The binder covers a long, mostly helical surface of its target, a transmembrane protein from Mycolicibacterium, possibly shown here as just one domain. Aromatic and aliphatic side chains line this surface, with charged residues among them and loops at either end.

Target sequence: MSPASSDDSAGLTRSKIENWDTSYLDTAATEWRQAATRSEGAFAQHRTNIASPGGTTWEGDAKDAALDRVTADCVVVGNQSTVLREAADIAENGRRDVTTARSEVVTAIKAAEDAGFNVDEDLLVTDARRWDITTIVERNKAAAEHAEDFR

The starting design is a 93-residue minibinder with three helices: MKLTKEEKEKIIKVLEESKEEARETFKETAKEFIKEAKEIIEKIKKFPTRLGVKLSEGFEDYIRNLKELIDKVLALSLFDDIIELAKKELEEE

Co-folded model of the target and the binder:
């Protein structure tokens, strides 16, 4: 319902909630863990190559210094890998939190509809039945309670 | 034991190739992570704040934590002197 969006003015709608795609969080988590493993593997292979380049034996202070240096580089690569795996955990936790919140809202909307109310795209809850005096007070209270469940 | 000229050249070539591959992998990993993490931050910012006040506050923590991790990746660097050490030792045989 918002033709030009500047964030909050776009408004939360029933359709947006029901259709919000979160799969990109799981995709990112998977890709970041794979990238971390790939980077660790590349440096482990480089360290192996320094120890025995092409299967050739070499020895000396330069080999020892090169091994020390690439071992230190492996620590830096390990720090990068830790960051990527932490980010993957953040993405998975975010996916879980959004999925839970969406399920709670969908359940609340269904409960309101089962109780005889309409829930529109702006999450406005209205009584779907005809009015009478003895029903109006109870239905207005119930509609307000349902609206609190998903707002 | 003394290495032949051919063996020294083979050692240097293998070290240069594996260094370049490993460093390129490290750099590509950092660039791809930073790009993807920034895209995810922008998507999370668009999450409607009325979907649950508690949950919206938790998403600000996710954004802050991802920004800190981007900064950590940017701060990591590697040094390029391994091959020079190997060349020096091989010539001093």
């Amino acid at each position: 319902m918002s033709p030009a969006s500047s964030d909050d003015s776009a408004g939360l709608t029933r359709s947006k909630i029901e259709n919000w795609d979160t799969s990109y969080l799981d995709t990112a988590a998977t890709e970041w863990r794979q990238a971390a493993t790939r980077s660790e593997g590349a440096f482990a292979q480089h360290r192996t190559n320094i120890a025995s380049p092409g299967g050739t034996t070499w020895e000396g202070d330069a080999k020892d210094a090169a091994l020390d240096r690439v071992t230190a580089d492996c620590v830096v690569v390990g720090n990068q890998s830790t960051v990527l795996r932490e980010a993957a955990d953040i993405a998975e936790n975010g996916r879980r939190d959004v999925t839970t919140a969406r399920s709670e809202v969908v359940t609340a909307i269904k409960a309101a509809e089962d109780a005889g109310f309409n829930v529109d795209e702006d999450l406005l809850v209205t009584d779907a039945r005809r009015w009478d005096i003895t029903t109006i007070v109870e239905r207005n209270k119930a509609a307000a309670e349902h609206a609190e469940d998903f707002r | 034991m003394k290495l032949t000229k051919e063996e020294k050249e083979k050692i240097i070539k293998v070290l240069e190739e594996s260094k370049e591959e490993a460093r390129e992998t490290f750099k590509e990993t950092a660039k791809e992570f930073i790009k993807e993490a920034k895209e995810i931050i922008e998507k999370i910012k668009k999450f409607p704040t009325r979907l649950g006040v508690k949950l919206s506050e938790g998403f600000e923590d996710y954004i802050r934590n991802l920004k800190e991790l981007i900064d950590k990746v940017l701060a990591l660097s590697l040094f390029d002197d391994i091959i020079e050490l190997a060349k020096k030792e091989l010539e001093e045989e």

All structures and binding outcomes here are model predictions, not experimental findings. Each candidate edits the binder and is compared with the running best, initially the starting design.

## Candidate 1

What happens with T25V and T29I in helix 1, plus L51E in helix 2?

Prediction: Computed binding goes up, and these edits enter the running best. Thr29 met the target's Ala35 and Gln80; Ile29 also reaches Arg38, Ser39 and Leu84, plausibly because a larger nonpolar side chain fills the space better. Val25 keeps the target's Ala42 but loses Ser39. Position 51 leaves the target's Leu12, Ile17 and Val105 for Asp97 and Val98 as the binder resettles. No single edit can take the credit.

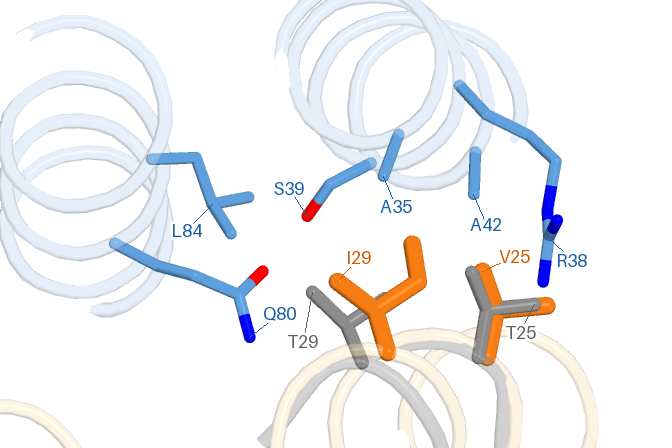
T29I and T25V near the target's Ala35, Arg38, Ser39, Ala42, Gln80 and Leu84, with old side chains gray, new ones orange and target residues blue. Dashes in these pictures mark polar contacts in a single prediction; the description keeps to bonds found in a majority of the models.

## Candidate 2

How does the binder fare with E51H in helix 2 and I82K and E89N in helix 3?

Prediction: It ranks worse. His51 and Asn89 make no lasting contact, whereas Glu89 hydrogen-bonded to the target's backbone at Asp61 and Ala62. Ile82 lay against the target's Ala65, Ala66 and Arg69; Lys82 keeps only Arg69, adding a backbone hydrogen bond. The binder shifts, and lysine may suit this alanine patch poorly.

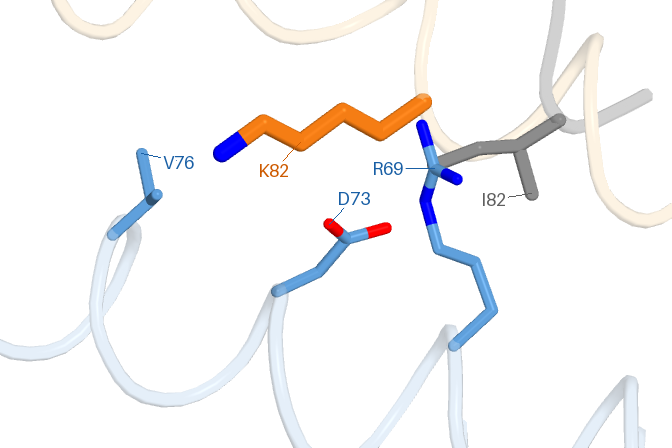
I82K near the target's Arg69, Asp73 and Val76, with the old binder overlaid on the new pose.

## Candidate 3

Do A30L, Y62W and E89D, one in each helix, help or hurt?

Prediction: They are expected to hurt. Trp62 covers the same target residues as tyrosine, Val83, Glu86, Ala87 and Ile90, but loses the hydrogen bond to Glu86. The shorter Asp89 trades the backbone bonds for a hydrogen bond to the target's Trp58. Position 30 only grazes the target's Gln80 either way. The altered polar contacts may account for the decline.

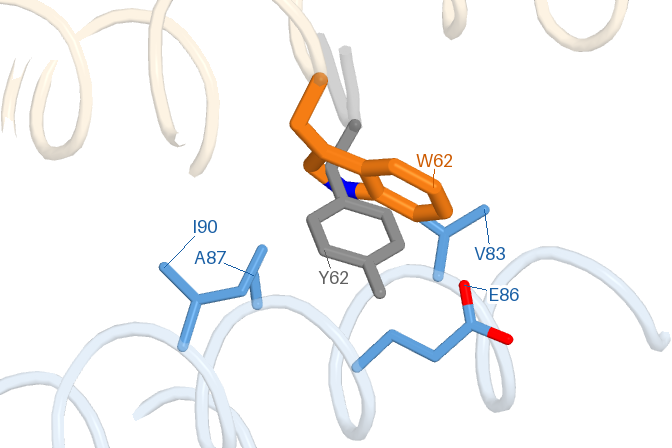
Y62W beside the target's Val83, Glu86, Ala87 and Ile90.

## Candidate 4

What follows from A22G and E36K in helix 1, with I82V in helix 3?

Prediction: Computed binding goes down. Lys36 replaces a like-charge pairing with the target's Glu31 by a salt bridge, but gives up the hydrogen bond to Trp32. Ala22 nestled against the target's Phe43 and His46, while glycine scarcely reaches Phe43 and may loosen the helix. Val82 keeps isoleucine's partners. A new salt bridge does not ensure a better design.

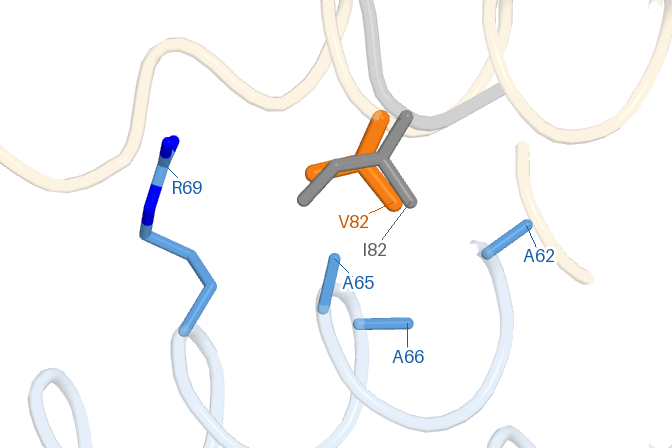
I82V beside the target's Ala62, Ala65, Ala66 and Arg69.

## Candidate 5

What does F33Y do on its own in helix 1?

Prediction: Predicted binding is far weaker. Both rings sit against the target's Trp32, Leu84 and Ala87, so the immediate contacts do not explain the drop. One inference is that this nonpolar pocket cannot satisfy a hydroxyl. Elsewhere, the binder's Phe26 and Leu78 lose backbone hydrogen bonds to the target's Gln80 and Arg69, respectively.

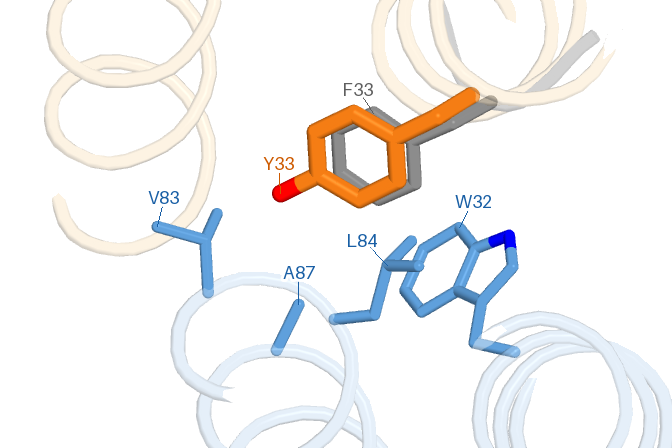
F33Y among the target's Trp32, Val83, Leu84 and Ala87.

## Candidate 6

How do E28Y and I44G in helix 1 combine with L66P in helix 2?

Prediction: The combination is computed to be unfavorable. Tyr28 cannot keep glutamate's salt bridge to the target's Arg38, and Gly44 loses a faint contact with Tyr24. Leu66 rested on the target's Gln80 and Val83, whereas Pro66 has no stable partner. Proline also lacks the backbone NH that a helix uses, so it may distort helix 2.

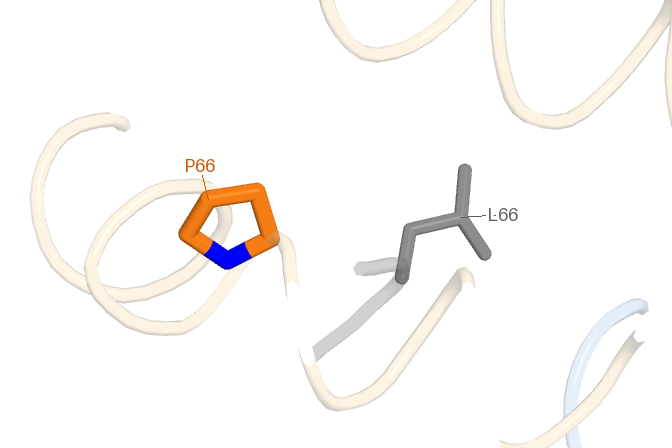
L66P with the old binder overlaid on the new pose and no target residue near enough to draw.

## Candidate 7

What about L78M and F79L in the loop before helix 3, together with E89I in that helix?

Prediction: This candidate ranks worse. Met78 loses the backbone hydrogen bond to the target's Arg69. Phe79 spanned the target's Ile50, Ala66 and Arg69, but Leu79 meets only Val76, suggesting that the ring helps seat the loop. Ile89 touches the target's Trp58 and Ala62 without glutamate's hydrogen bonds.

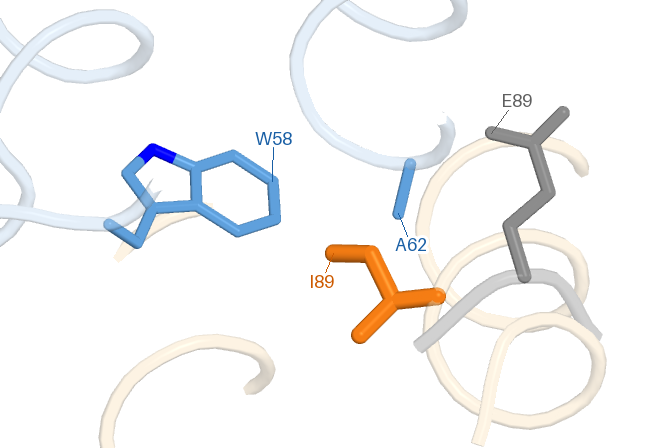
E89I near the target's Trp58 and Ala62, with the old binder overlaid on the new pose.

## Candidate 8

Where do K46R at the end of helix 1, F47E in the following loop and D81V in helix 3 lead?

Prediction: They lead to weaker predicted binding. Phe47 fitted against the target's Leu12, Lys16, Ile17 and Trp20, while Glu47 only skims part of that patch. A carboxylate is probably a poor substitute for a ring on this largely nonpolar surface. Arg46 loses a marginal contact with the target's Lys16, and Val81 leans more closely on Arg69.

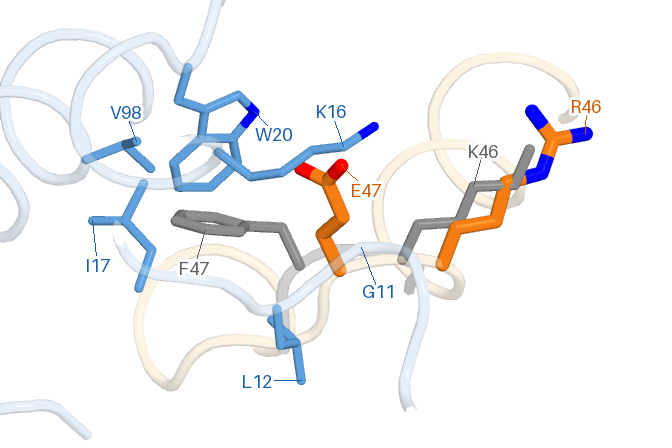
F47E and K46R near the target's Leu12, Lys16, Ile17 and Trp20.

## Candidate 9

What is the effect of A86G alone in helix 3?

Prediction: Computed binding falls. Alanine's methyl group rested on the target's Trp58, which glycine hardly reaches. The binder's Leu78 and Phe79 also lose their hold on the target's Arg69. The methyl may both fill space and steady the helix next to that loop.

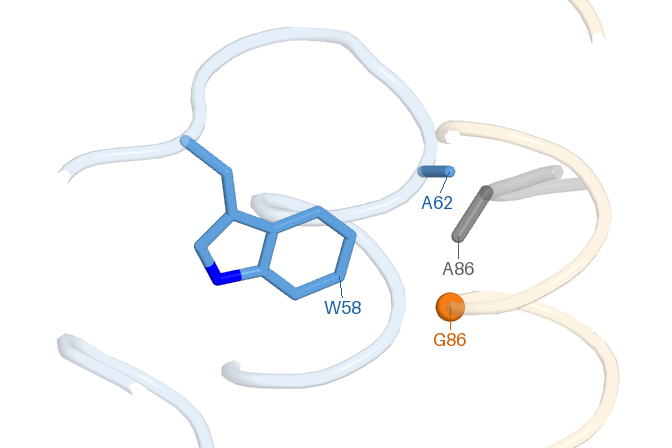
A86G beside the target's Trp58 and Ala62.

## Candidate 10

Does F59W in helix 2 change the picture?

Prediction: The edit is expected to hurt. Phe59 sat among the target's Leu25, Trp32, Ile90 and Ala91; tryptophan keeps the others but loses Trp32. The binder's Ile40 and Tyr62 also slip off the target's Leu25 and Ala87, respectively. The larger ring may crowd a site that phenylalanine already fills.

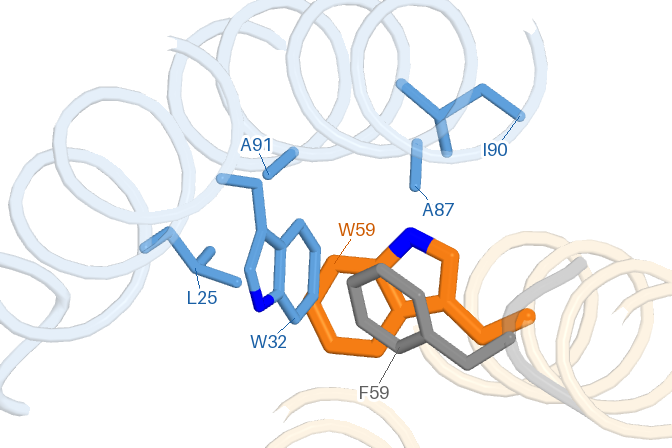
F59W among the target's Leu25, Trp32, Ala87, Ile90 and Ala91.

## Candidate 11

What comes of I29W in helix 1, with I82A and A86Y in helix 3?

Prediction: The design ranks far worse, and its placement on the target is too uncertain to read new contacts. Ile29 had fitted between the target's Ala35, Ser39 and Gln80, and Ala86 against Trp58, so large rings might overfill both sites. Ala82 offers less surface to the target's Ala65, Ala66 and Arg69. Any of these could contribute.

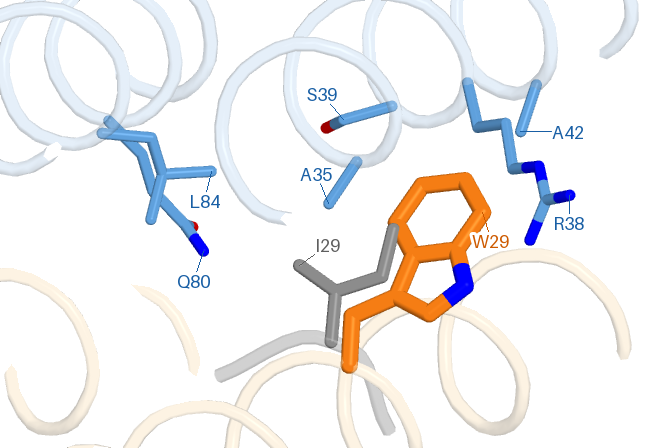
I29W near the target's Ala35, Arg38, Ser39, Gln80 and Leu84.

## Candidate 12

How does helix 1 respond to K10E, S18A and K43E?

Prediction: Computed binding drops sharply, with no reliable arrangement of the complex. Ser18 had hydrogen-bonded to the target's His46 and Asn49, which alanine's side chain cannot do. Lys43 had lain against the target's Tyr24, and Lys10 had brushed Gly54. The missing hydroxyl and the charge reversals are all possible causes.

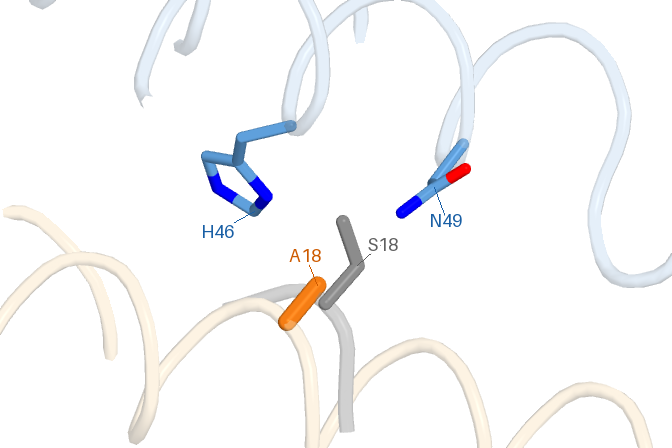
S18A beside the target's His46 and Asn49.

## Candidate 13

What happens with S77P alone, in the loop between helices 2 and 3?

Prediction: Predicted binding is stronger, and the edit joins the running best. Ser77 had no lasting target contact and Pro77 just brushes the target's Arg69, so the benefit is probably indirect, perhaps from a stiffer loop. The binder's Lys19 now meets the target's His46 and forms a salt bridge with Asp73, and Ala37 reaches the target's Trp32. Some packing is lost, including the binder's Phe26 against the target's Val76.

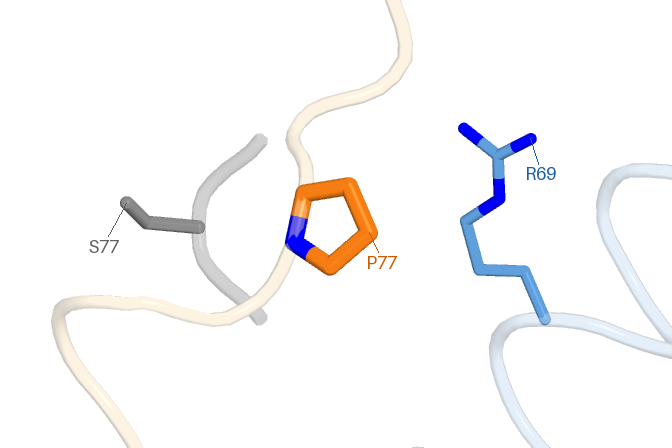
S77P near the target's Arg69, with the old binder overlaid on the new pose.

## Candidate 14

How do E36Q in helix 1 and the loop edits P77M and F79M perform?

Prediction: Together they are computed to be unfavorable. Gln36 removes the like-charge pairing and hydrogen-bonds to the target's Glu31 and Trp32, and Met77 reaches Phe43. However, Met79 keeps only the target's Ile50, losing His46, Ala66 and Arg69, and the binder's Lys19 loses its salt bridge. A more flexible, less well seated loop may outweigh the gains.

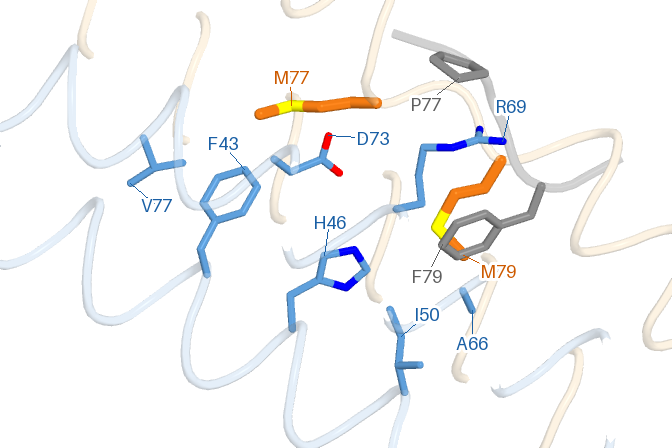
F79M and P77M near the target's Phe43, His46, Ile50, Ala66 and Arg69.

## Candidate 15

What results from L55G in helix 2, with D81G and E89M in helix 3?

Prediction: Computed binding goes down. Gly55 gives up leucine's contacts with the target's Leu25, Ile90 and Gly94, and Gly81 loses the salt bridge to Arg69. Met89 touches the target's Asp61 and Ala62 without hydrogen-bonding to their backbone. The binder shifts, perhaps because both helices lose anchors and gain flexibility.

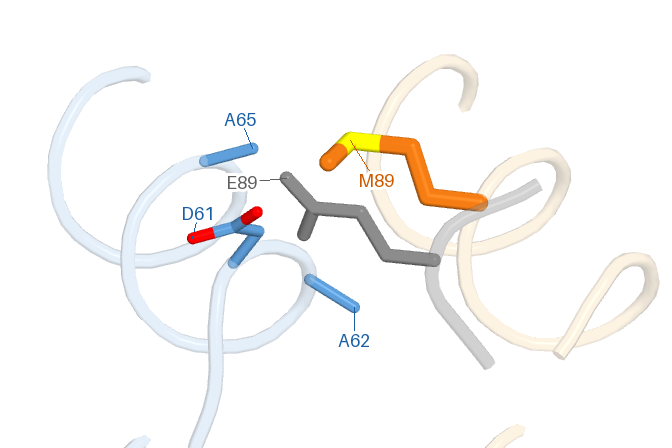
E89M near the target's Asp61, Ala62 and Ala65, with the old binder overlaid on the new pose.

## Candidate 16

How does the design fare with A37M in helix 1, P48I in the next loop and Y62N in helix 2?

Prediction: Predicted binding is much weaker. Asn62 keeps only the target's Ala87, losing tyrosine's contacts with Val83 and Ile90 and its hydrogen bond to Glu86. It is probably too small to span that patch. Ile48 loses proline's contact with the target's Leu12, while Met37 keeps Trp32 and adds Ala87. Their separate effects are unknown.

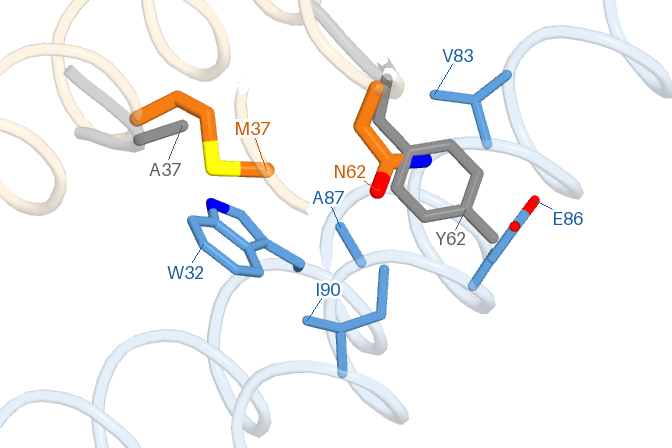
Y62N and A37M near the target's Trp32, Val83, Glu86, Ala87 and Ile90.

## Candidate 17

What do K10L and V14L in helix 1 do alongside F47L in the following loop?

Prediction: The candidate ranks far worse. Leu10 loses lysine's contacts with the target's Pro53 and Gly54, and Leu14 keeps Pro53 but loses Asn49. Leu47 retains phenylalanine's partners, the target's Leu12, Lys16 and Trp20. The start of helix 1 may be less well seated, though the contacts only partly explain so large a drop.

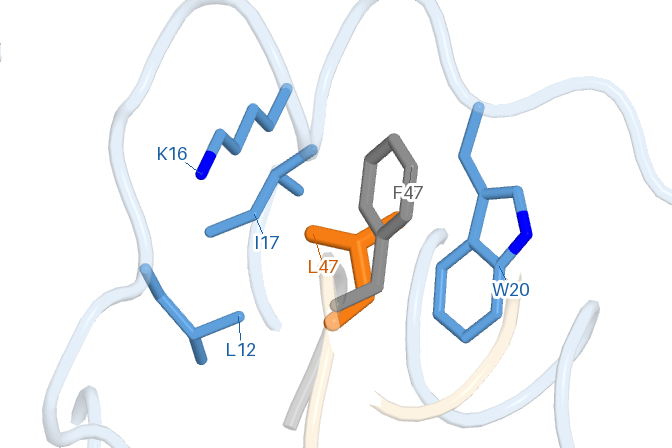
F47L beside the target's Leu12, Lys16, Ile17 and Trp20.

## What this target wants

The best design is candidate 13, which carries T25V, T29I, L51E and S77P. It ranks far better than the start, and its interface is predicted with confidence.

Final sequence: MKLTKEEKEKIIKVLEESKEEAREVFKEIAKEFIKEAKEIIEKIKKFPTREGVKLSEGFEDYIRNLKELIDKVLALPLFDDIIELAKKELEEE

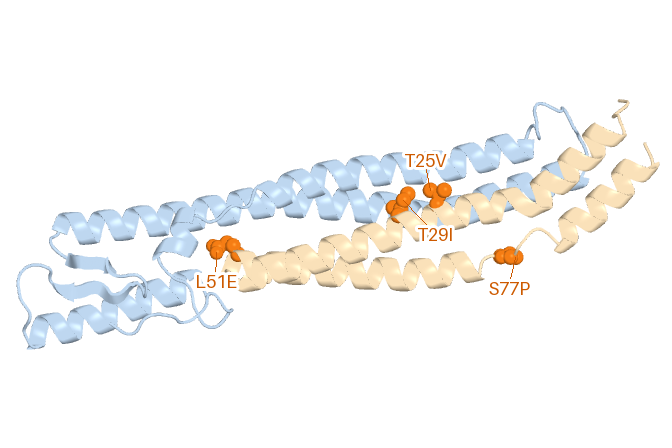
The final complex, with the target pale blue, the binder pale orange and side chains that differ from the start as orange spheres.

The predictions favor nonpolar side chains closely matched to their space. Single edits give the clearest evidence: the binder does better with Phe33 and Phe59 around the target's Trp32, Ala86 by the target's Trp58, and proline at loop position 77.

Grouped edits give more tentative support to the binder's Val25, Ile29, Leu55, Leu66 and Ile82 for aliphatic packing, Ala22 for a close fit, and Phe47 and Phe79 as aromatic loop anchors. Glu51 comes with the favored set, though its own role is unclear. Useful polar contacts appear to include the binder's Ser18 with the target's His46 and Asn49, Tyr62 with the target's Glu86, and Glu89 with the target's backbone at Asp61 and Ala62. Salt bridges join the binder's Lys19 and Asp81 to the target's Asp73 and Arg69, respectively.

The predictions argue against a hydroxyl on the ring at binder position 33, a larger ring at 59, and glycine at 86. They also suggest caution with glycine or proline at other helical contacts, bulky rings in snug sites, and trading established packing or hydrogen bonds for one attractive new contact.